# Reading an antibody interface with an Imm53 family immunity protein

The target, an Imm53 family immunity protein from Pseudonocardiaceae: MSGGELNPLQFLQGWYRDQCNEDWEHEFGIRMETLDNPGWHVVVDVVDTDLEGKKFERRWSEADESRWIWAAADGESYDLTCDPLSLEKGLEWFREFAEGAAYSPPMQREK

The starting antibody Fv: VH: QITLKESGPTLVKPTQTLTLTCTVSGFSIADYNMHWIRQPPGKALEWLGVIWLLGTKLYNAAFMSRLTITKDNSKNQVVLTMNNMDPVDTATYYCARDYDDLDYLDYWGQGTLVTVSS VL: DIQMTQSPSSLSASVGDRVTITCKASQDVDYYVAWYQQKPGKAPKLLIYDASNRYTGVPDRFSGSGYGTDFTFTISSLQPEDIATYFCQQDLFPFFTFGQGTKLEIK

Co-folded model of the target and the binder:
């Protein structure tokens, strides 16, 4: 893992542990599930964390027809959807969001 | 002038495979995500699926077992294939353009009614 | 899947009336909601995107609002040509979901 001490899964685990205070984890959390399409869907609750209110308009990547990632953050949750093999890269996007991604203003249409 | 036109059979027998072609002019399908939507007579719109710029295909879970969307950028055509048709699949089928990367359908074809009956 | 539930399913109103249609998402969709108009026998037309922005050429009597799960579409002064079915649509994920539609008729 060049550029960081933790891989994205280890980061997510540590981030989750840091939110646990005998209160937050009883109402909020992280959900991971597979999709019929196929793929992964990951939702990270950010209410009452230091990420609350952080937003970005949807971000996506299509490297080819079998490698794609979609993510958005609305200030209450971080949502990630990706192909079956891109989960690790998708979680890296969460790390980028959590560590330094700033609020992104809405994108203006140019047409 | 942007146009999308759905073409293919208007009558299909149960169990047969439907193939519809959306022929596009006025823009390149290489630059836009393309969608298929259907509307049974007198009923709500049902989103079927999308094909992205590089060929990523995302389908409505209710149809994904029998649905295929493909495209040919050189012909500017998007193709819907739906297997094992049933009378409940009788609907008007639309193709539509995704407005840039914002996923709103700004141009629709006029639609083609496909009737599935014995 | 995110479900979009519209109400009412049908509505009769007079020319000049203010018409309000609501759409409720089964989960938080931020502002990623669009509204479409479908006149009888025609394909749908985009009216509102990102919950509140009018698409190019749409008359200003059409408006939208909402954030999260509760969205509202309003026609400020109903015109005879506004007879149509209106649909909401969400796009928080790369998958589209339409509401069941609201059929609007003139009294």
């Amino acid at each position: 893992m060049s550029g960081g001490e933790l891989n994205p899964l280890q980061f997510l685990q540590g981030w989750y542990r840091d939110q646990c205070n005998e209160d937050w984890e009883h109402e909020f959390g992280i959900r991971m599930e597979t999709l019929d399409n196929p793929g992964w869907h990951v939702v990270v609750d950010v209410v009452d964390t230091d990420l609350e209110g952080k937003k970005f308009e949807r971000r996506w990547s299509e490297a080819d027809e079998s490698r794609w990632i979609w993510a958005a953050a609305d200030g209450e949750s971080y949502d990630l959807t990706c192909d079956p093999l891109s989960l690790e890269k998708g979680l890296e996007w969460f790390r980028e969001f959590a560590e330094g991604a700033a609020y992104s203003p809405p994108m203006q249409r140019e047409k | 002038q942007i146009t999308l036109k759905e073409s293919g059979p208007t009558l299909v027998k149960p169990t047969q495979t439907l193939t519809l072609t959306c022929t596009v002019s006025g823009f390149s399908i290489a630059d836009y995500n393309m969608h298929w939507i259907r509307q049974p007579p007198g009923k709500a719109l049902e989103w079927l699926g999308v094909i992205w710029l590089l060929g990523t295909k995302l389908y409505n879970a209710a149809f994904m077992s029998r649905l295929t969307i493909t495209k040919d950028n050189s012909k500017n055509q998007v193709v819907l294939t739906m297997n094992n048709m049933d009378p409940v699949d009788t609907a008007t089928y639309y193709c539509a353009r995704d407005y840039d990367d914002l996923d709103y359908l700004d141009y629709w074809g006029q639609g083609t009614l496909v009737t599935v009956s014995s | 899947d995110i479900q979009m539930t519209q109400s009412p399913s049908s509505l009769s109103a007079s020319v000049g009336d203010r018409v309000t249609i609501t759409c409720k998402a089964s989960q938080d969709v931020d502002y990623y909601v669009a509204w479409y108009q479908q006149k009888p026998g025609k394909a749908p037309k985009l009216l509102i995107y990102d919950a509140s922005n009018r698409y190019t050429g749409v008359p200003d009597r059409f408006s939208g609002s909402g954030y999260g799960t509760d969205f509202t579409f309003t026609i400020s002064s109903l015109q005879p040509e506004d007879i149509a079915t209106y649909f909401c649509q969400q796009d928080l994920f790369p998958f589209f979901t339409f509401g069941q539609g609201t059929k609007l008729e003139i009294k």

The site spans several strands and their neighboring loops, mixing aromatic side chains such as Trp68 and Trp70 with charged ones such as Arg58 and Glu62. Antibody residues always carry VH or VL here, and residues without a chain label are the target's. Numbering runs sequentially along each chain.

However plausible they seem, all the structures and binding effects below are computed, not measured.

## 1. What does VH Asp101→Tyr / VL Phe93→Tyr do?

VH Asp101, in CDR-H3, only grazes Arg58 and Trp60. VL Phe93, in CDR-L3, rests against His41 and Trp70.

Result: The mutant is a much poorer predicted binder than the starting design. It has no reliable modelled pose, so neither tyrosine can be singled out.

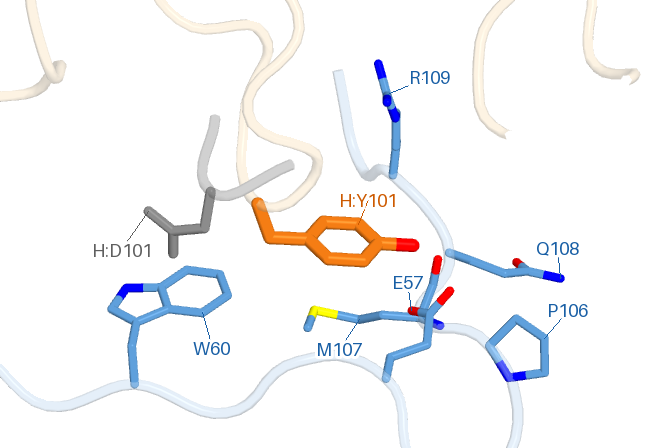
VH Asp101→Tyr laid onto the earlier pose near Glu57 and Trp60, with the old side chain gray, the new one orange and target residues blue. Only one of the repeated predictions is pictured each time, with dashes for its possible hydrogen bonds; the text counts only contacts that most of the models share.

## 2. How does VL Phe93→Arg fare?

A flexible, positively charged side chain replaces the ring lying against His41 and Trp70.

Result: In the starting design, this substitution is expected to reduce affinity sharply. No dependable complex emerges, leaving no contacts to explain the drop.

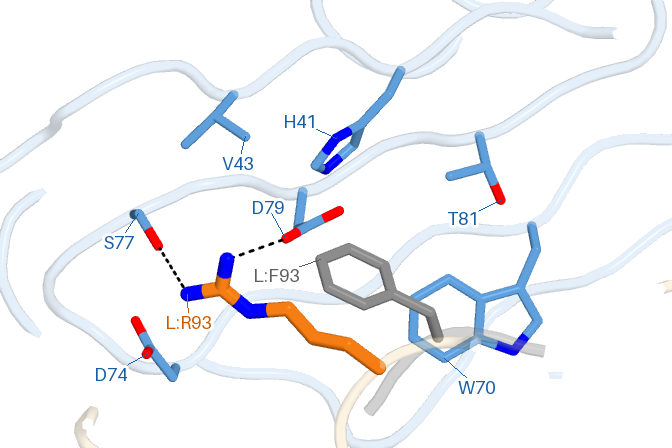
VL Phe93→Arg with His41, Trp70 and Asp79.

## 3. What comes of VH Trp52→Leu / VL Pro94→Leu?

VH Trp52, in CDR-H2, leans on Glu62 and Trp68, while VL Pro94, in CDR-L3, meets Trp70 and Thr81.

Result: The pair underperforms the starting design in silico, and its placement is uncertain. Losing either a broad ring or a loop-stiffening proline could be responsible.

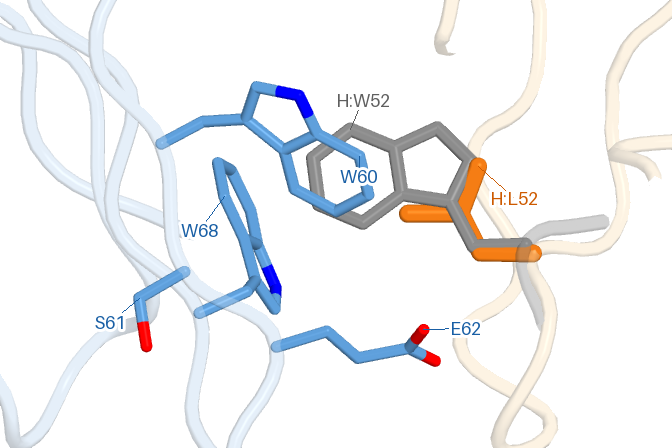
VH Trp52→Leu with Trp60, Glu62 and Trp68.

## 4. Does VH Leu54→Val change anything?

VH Leu54, in CDR-H2, hydrogen-bonds to Glu62 through its backbone and lies against Glu62 and Asp64.

Result: This mutant is predicted to bind far more weakly than the starting design. Its pose is unresolved, but valine, shorter and branched nearer the backbone, may fit this loop poorly.

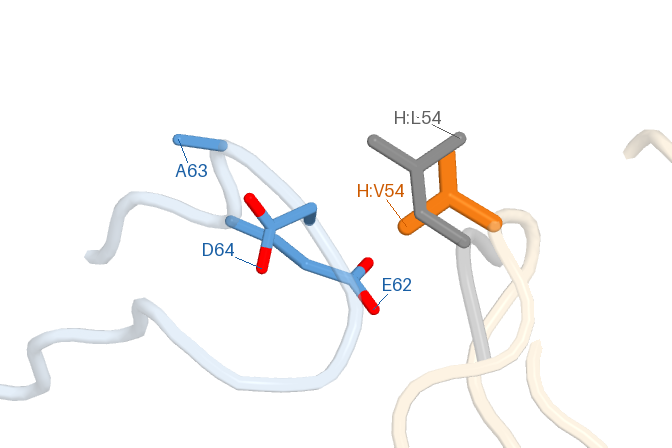
VH Leu54→Val laid onto the earlier pose beside Glu62, Ala63 and Asp64.

## 5. What happens with VH Asn33→Met / VL Leu92→Phe?

VH Asn33, in CDR-H1, has no consistent partner on the target. VL Leu92, in CDR-L3, just brushes Trp70, Ala72 and Asp79.

Result: The mutant is a better predicted binder and becomes the best design so far. VH Met33 reaches Trp60, and VL Phe92 settles against Ala72 and Asp79. Elsewhere, VH Asp101 gains a hydrogen bond to Trp60, VH Asp100 stops packing against Lys111, and VL Asp91 loses its salt bridge to Arg58. Both larger side chains plausibly fill spare room, though their contributions cannot be separated.

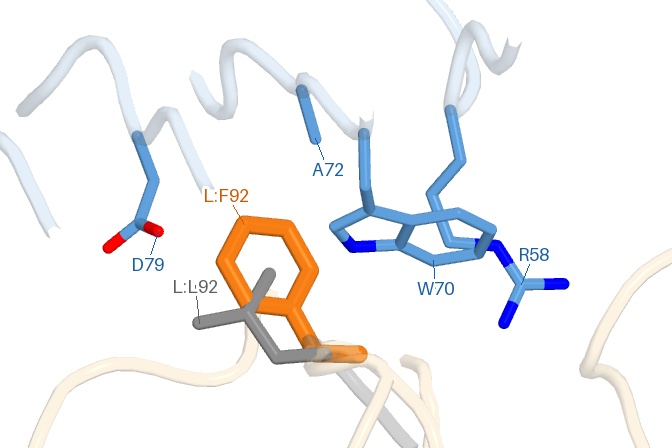
VL Leu92→Phe with Trp70, Ala72 and Asp79.

## 6. What is the effect of VH Leu58→His?

In the best design so far, this CDR-H2 leucine sits against Trp68.

Result: The substitution is predicted to be harmful. VH His58 keeps the Trp68 contact and adds a hydrogen bond to Asn37, which may not repay the cost of partly burying a polar ring.

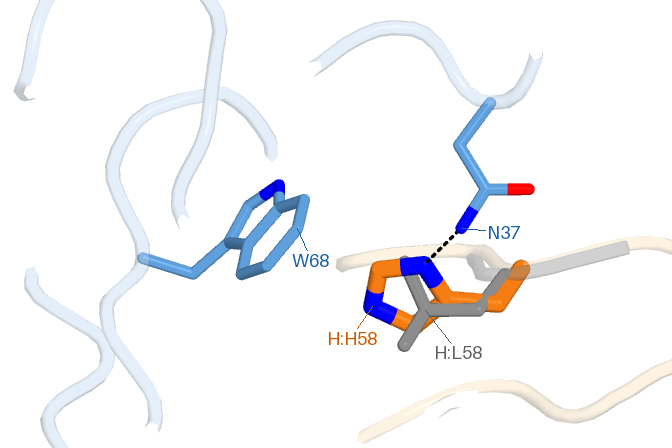
VH Leu58→His with Asn37 and Trp68.

## 7. How does VH Leu53→Arg / VH Leu54→Tyr compare?

Both CDR-H2 leucines make backbone hydrogen bonds to Glu62. VH Leu53 also touches Trp60, and VH Leu54 rests on Glu62 and Asp64.

Result: The mutant underperforms badly in silico, with no convincing pose. Bulkier side chains may crowd the loop where its backbone meets Glu62.

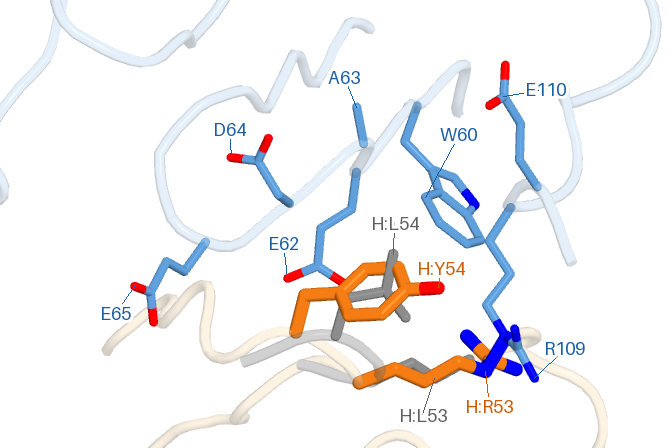
VH Leu53→Arg / VH Leu54→Tyr with Trp60, Glu62 and Asp64.

## 8. What about VH Met33→Leu / VH Leu53→Glu?

Both existing side chains contact Trp60, and the VH Leu53 backbone bonds to Glu62.

Result: Together, the substitutions are expected to reduce affinity greatly. There is no trustworthy structure to inspect, but a carboxylate near Glu62 could be repelled, and either change could spoil the packing around Trp60.

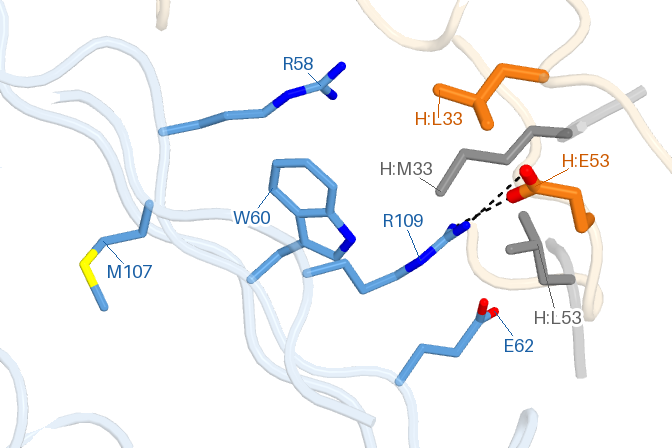
VH Met33→Leu / VH Leu53→Glu with Arg58, Trp60 and Glu62.

## 9. What does VH Trp52→Ile do?

This tryptophan now spans Trp60, Glu62 and Trp68. Isoleucine is also hydrophobic, but considerably smaller.

Result: The mutant is a far poorer predicted binder and cannot be placed reliably. Hydrophobicity alone seems insufficient here; the breadth of the indole ring probably matters.

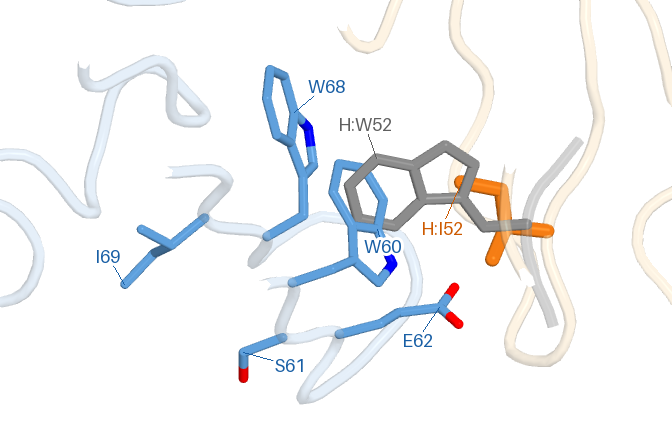
VH Trp52→Ile with Trp60, Glu62 and Trp68.

## 10. What follows from VH Leu54→Lys / VH Leu102→Asp?

VH Leu54 contacts Glu62 and Asp64. VH Leu102, in CDR-H3, touches Trp70 and makes a backbone hydrogen bond to Arg58.

Result: Introducing the two charges is predicted to be very harmful, and no clear pose emerges. Either could be at fault, although every replacement tried for VH Leu54 accompanies a large drop.

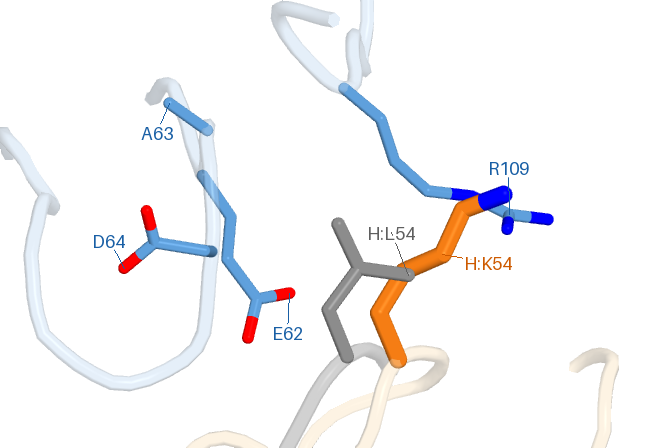
VH Leu54→Lys laid onto the earlier pose near Glu62 and Asp64.

## 11. How does VL Phe93→Arg fare in the current design?

With VH Met33 and VL Phe92 in place, VL Phe93 makes only glancing contact with His41, Trp70 and Asp79.

Result: The mutant is predicted to bind more tightly and is carried forward. VL Arg93 hydrogen-bonds to His41 and lies against Asp79, forming a salt bridge. VH Trp52 also reaches Trp70, VL Phe92 reaches Asp74, and VL Tyr32 bonds to the Arg58 backbone.

The same substitution is strongly unfavorable in mutant 2, so context matters. Perhaps the substitutions from mutant 5 seat the loop where arginine can pair with Asp79.

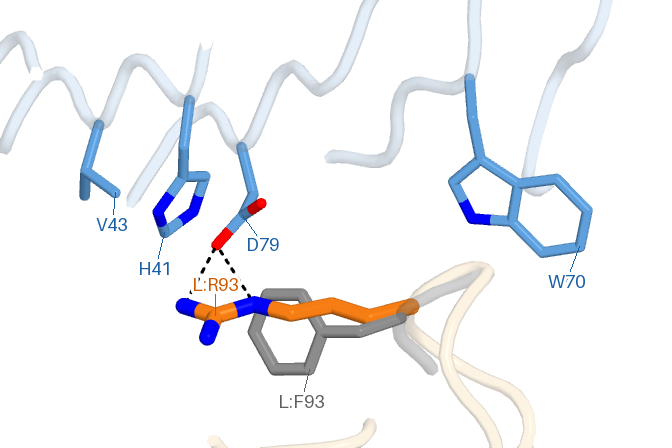
VL Phe93→Arg with His41, Trp70 and Asp79.

## 12. What comes of VH Thr56→Val?

VH Thr56, in CDR-H2, hydrogen-bonds to Glu62 and the backbones of Asp64 and Glu65, while touching Glu62, Glu65 and Trp68. Valine trades its hydroxyl for a methyl group.

Result: The swap is predicted to be harmless but no help, so threonine stays. Valine keeps the packing and its own backbone bond to Glu62, losing the other hydrogen bonds. Contacts from elsewhere to Trp70, Asp74 and Arg109 also lapse. Shape may count for more than the hydroxyl.

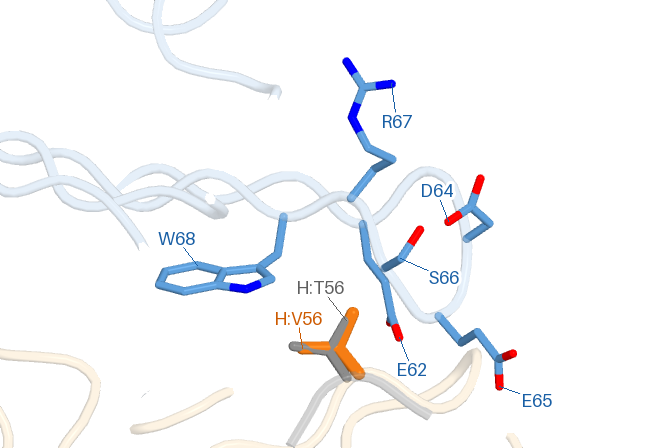
VH Thr56→Val with Glu62, Asp64, Glu65 and Trp68.

## 13. What happens with VL Asp28→Thr / VL Asp91→Thr?

VL Asp28, in CDR-L1, sits near the like charges of Asp74 and Glu76. In the best design so far, VL Asp91, in CDR-L3, holds Arg58 by a salt bridge and a backbone hydrogen bond.

Result: The mutant is predicted to bind much more weakly, and in a different pose. VL Thr28 has no lasting contact, and the VL Thr91 backbone bonds to Lys89 instead. Disturbing the hold on Arg58 may outweigh any relief of repulsion.

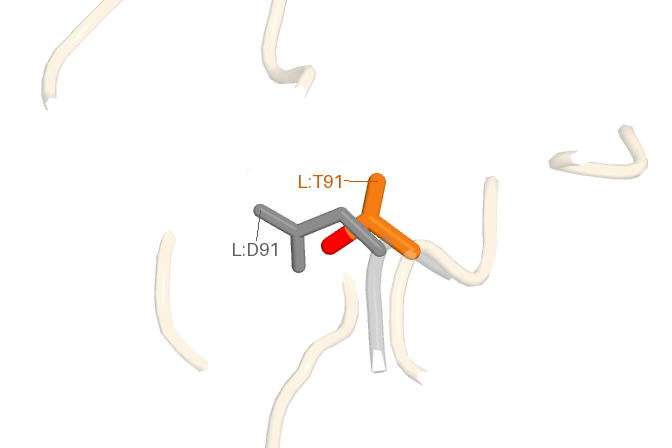
VL Asp91→Thr, with the old binder laid onto the new pose and no target residue near enough to draw.

## 14. How does VH Tyr99→Asp / VL Asp30→Phe compare?

VH Tyr99, in CDR-H3, makes no regular contact with the target. VL Asp30, in CDR-L1, skims Lys55 and Ala73.

Result: The mutant performs about equally in silico and is not kept. VH Asp99 stays unengaged, while VL Phe30 lies against Lys55 and Asp74 and VL Arg93 against His41. These gains may be offset as VL Phe92 leaves Asp74 and VH Asp103 loses its salt bridge to Arg109.

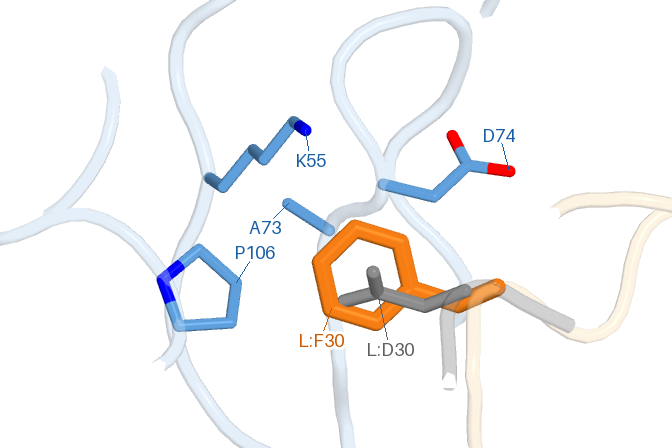
VL Asp30→Phe with Lys55, Ala73 and Asp74.

## 15. What is the effect of VH Asp103→His?

This CDR-H3 aspartate rests against Arg58 and forms salt bridges with both Arg58 and Arg109.

Result: Histidine is expected to enhance affinity and joins the best design so far. The salt bridges go, but VH His103 nestles among Arg58, Trp60 and Trp70 and hydrogen-bonds to Trp60. The VH Asp101 backbone also gains a bond to Arg58. A polar ring apparently suits this aromatic patch better than a carboxylate.

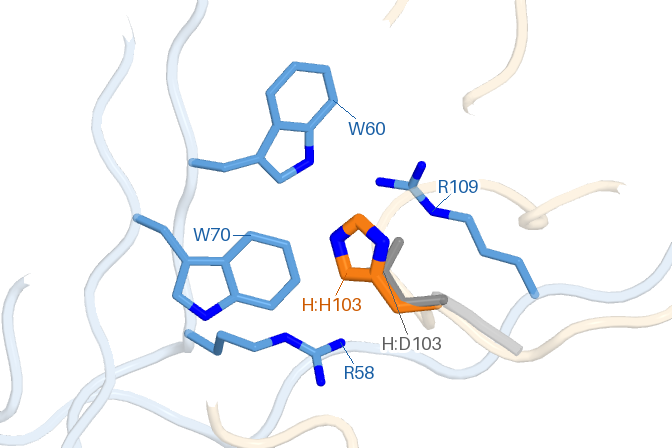
VH Asp103→His with Arg58, Trp60, Trp70 and Arg109.

## 16. Does VH Asp100→Ser change anything?

VH Asp100, also in CDR-H3, currently forms a salt bridge with Arg109.

Result: Predicted affinity is essentially unchanged, and aspartate stays. Serine finds no stable partner, suggesting that this bridge near the target's C-terminus contributes little.

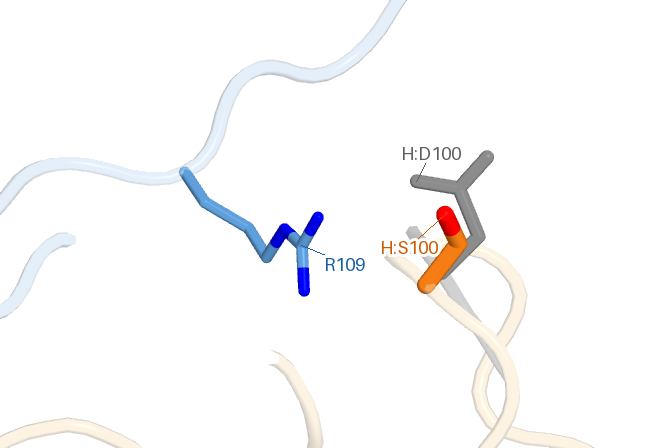
VH Asp100→Ser with Arg109.

## 17. What about VH Tyr104→Ala / VL Asp91→Ser?

VH Tyr104, in CDR-H3, scarcely reaches Arg109. VL Asp91 has its salt bridge and backbone hydrogen bond to Arg58.

Result: The mutant outperforms the best design so far in silico and replaces it. VH Ala104 has no persistent contact, while VL Ser91 bonds to Arg58 through both backbone and side chain.

VH Asp100 now forms a salt bridge with Arg58, and touches and hydrogen-bonds to Trp60. Meanwhile, VH Asp101 and VH Leu102 lose their backbone bonds to Arg58, and VH His103 its bond to Trp60. The smaller side chains may let CDR-H3 resettle, but neither earns the credit alone.

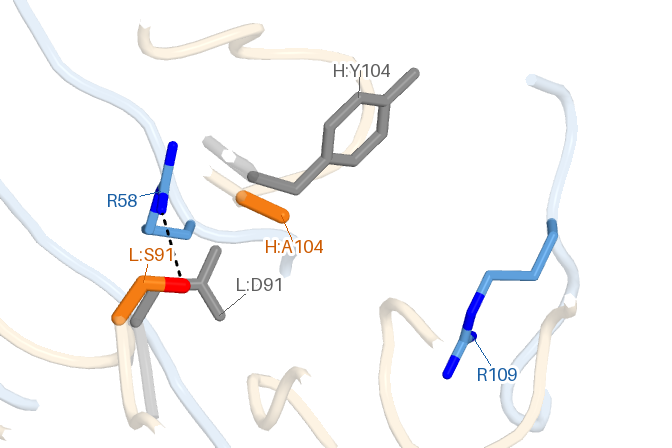
VH Tyr104→Ala / VL Asp91→Ser with Arg58 and Arg109.

## 18. What does VH Asp101→Arg / VL Asp30→Glu do?

VH Asp101 now has no regular partner, and VL Asp30 lies against Asp74.

Result: This pair is predicted to be strongly harmful. VH Arg101 forms a salt bridge with Glu110, VL Glu30 still meets Asp74, and VH His103 loses its packing against Glu57. These modest shifts do not explain so large a drop.

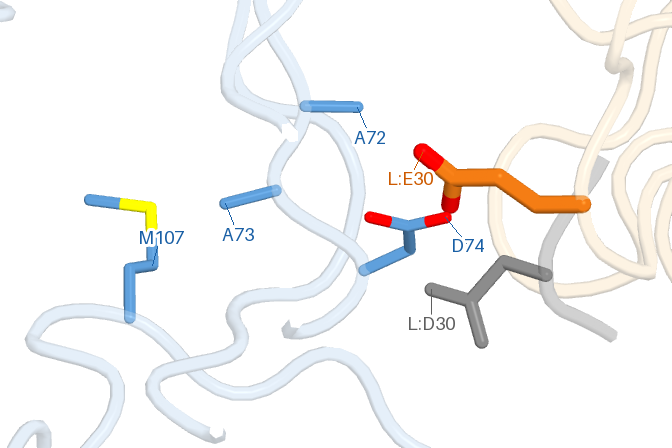
VL Asp30→Glu with Ala72, Ala73 and Asp74.

## The final design and what the target wants

The overall best is mutant 17: VH: QITLKESGPTLVKPTQTLTLTCTVSGFSIADYMMHWIRQPPGKALEWLGVIWLLGTKLYNAAFMSRLTITKDNSKNQVVLTMNNMDPVDTATYYCARDYDDLHALDYWGQGTLVTVSS VL: DIQMTQSPSSLSASVGDRVTITCKASQDVDYYVAWYQQKPGKAPKLLIYDASNRYTGVPDRFSGSGYGTDFTFTISSLQPEDIATYFCQQSFRPFFTFGQGTKLEIK

It carries VH Asn33→Met / VH Asp103→His / VH Tyr104→Ala / VL Asp91→Ser / VL Leu92→Phe / VL Phe93→Arg. It is a far better predicted binder than the starting design, with a confidently modelled interface.

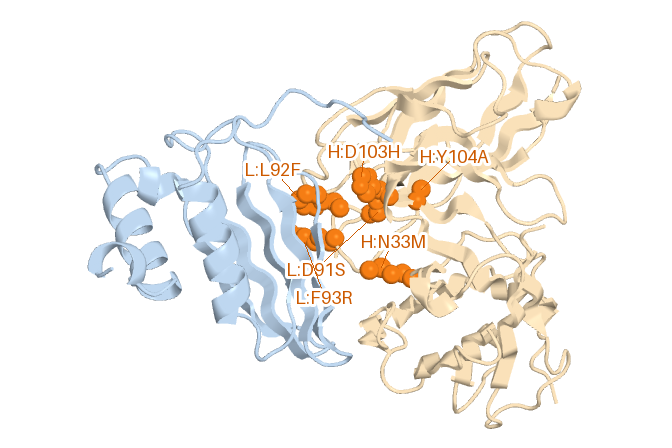
The final complex, with the target pale blue, the antibody pale orange and side chains that differ from the start as orange spheres.

The predictions favor hydrophobic cover for the target's tryptophans: a broad ring at VH Trp52, VH Met33 and VH Leu53 against Trp60, and VH Leu58 against Trp68. They also favor preserving the CDR-H2 backbone's hold on Glu62, with leucine at VH 54 and a compact threonine or valine at VH 56.

Around Arg58, the preferred arrangement combines a polar ring at VH His103, a small hydroxyl side chain at VL Ser91 (tested only with VH Ala104) and the charge of VH Asp100. Near Asp79, it pairs aromatic VL Phe92 with positive VL Arg93, which is favored only once VH Met33 and VL Phe92 are present.

The predictions argue against shrinking VH Trp52, replacing the CDR-H2 leucines, or assuming that an extra hydrogen bond or salt bridge makes a better design.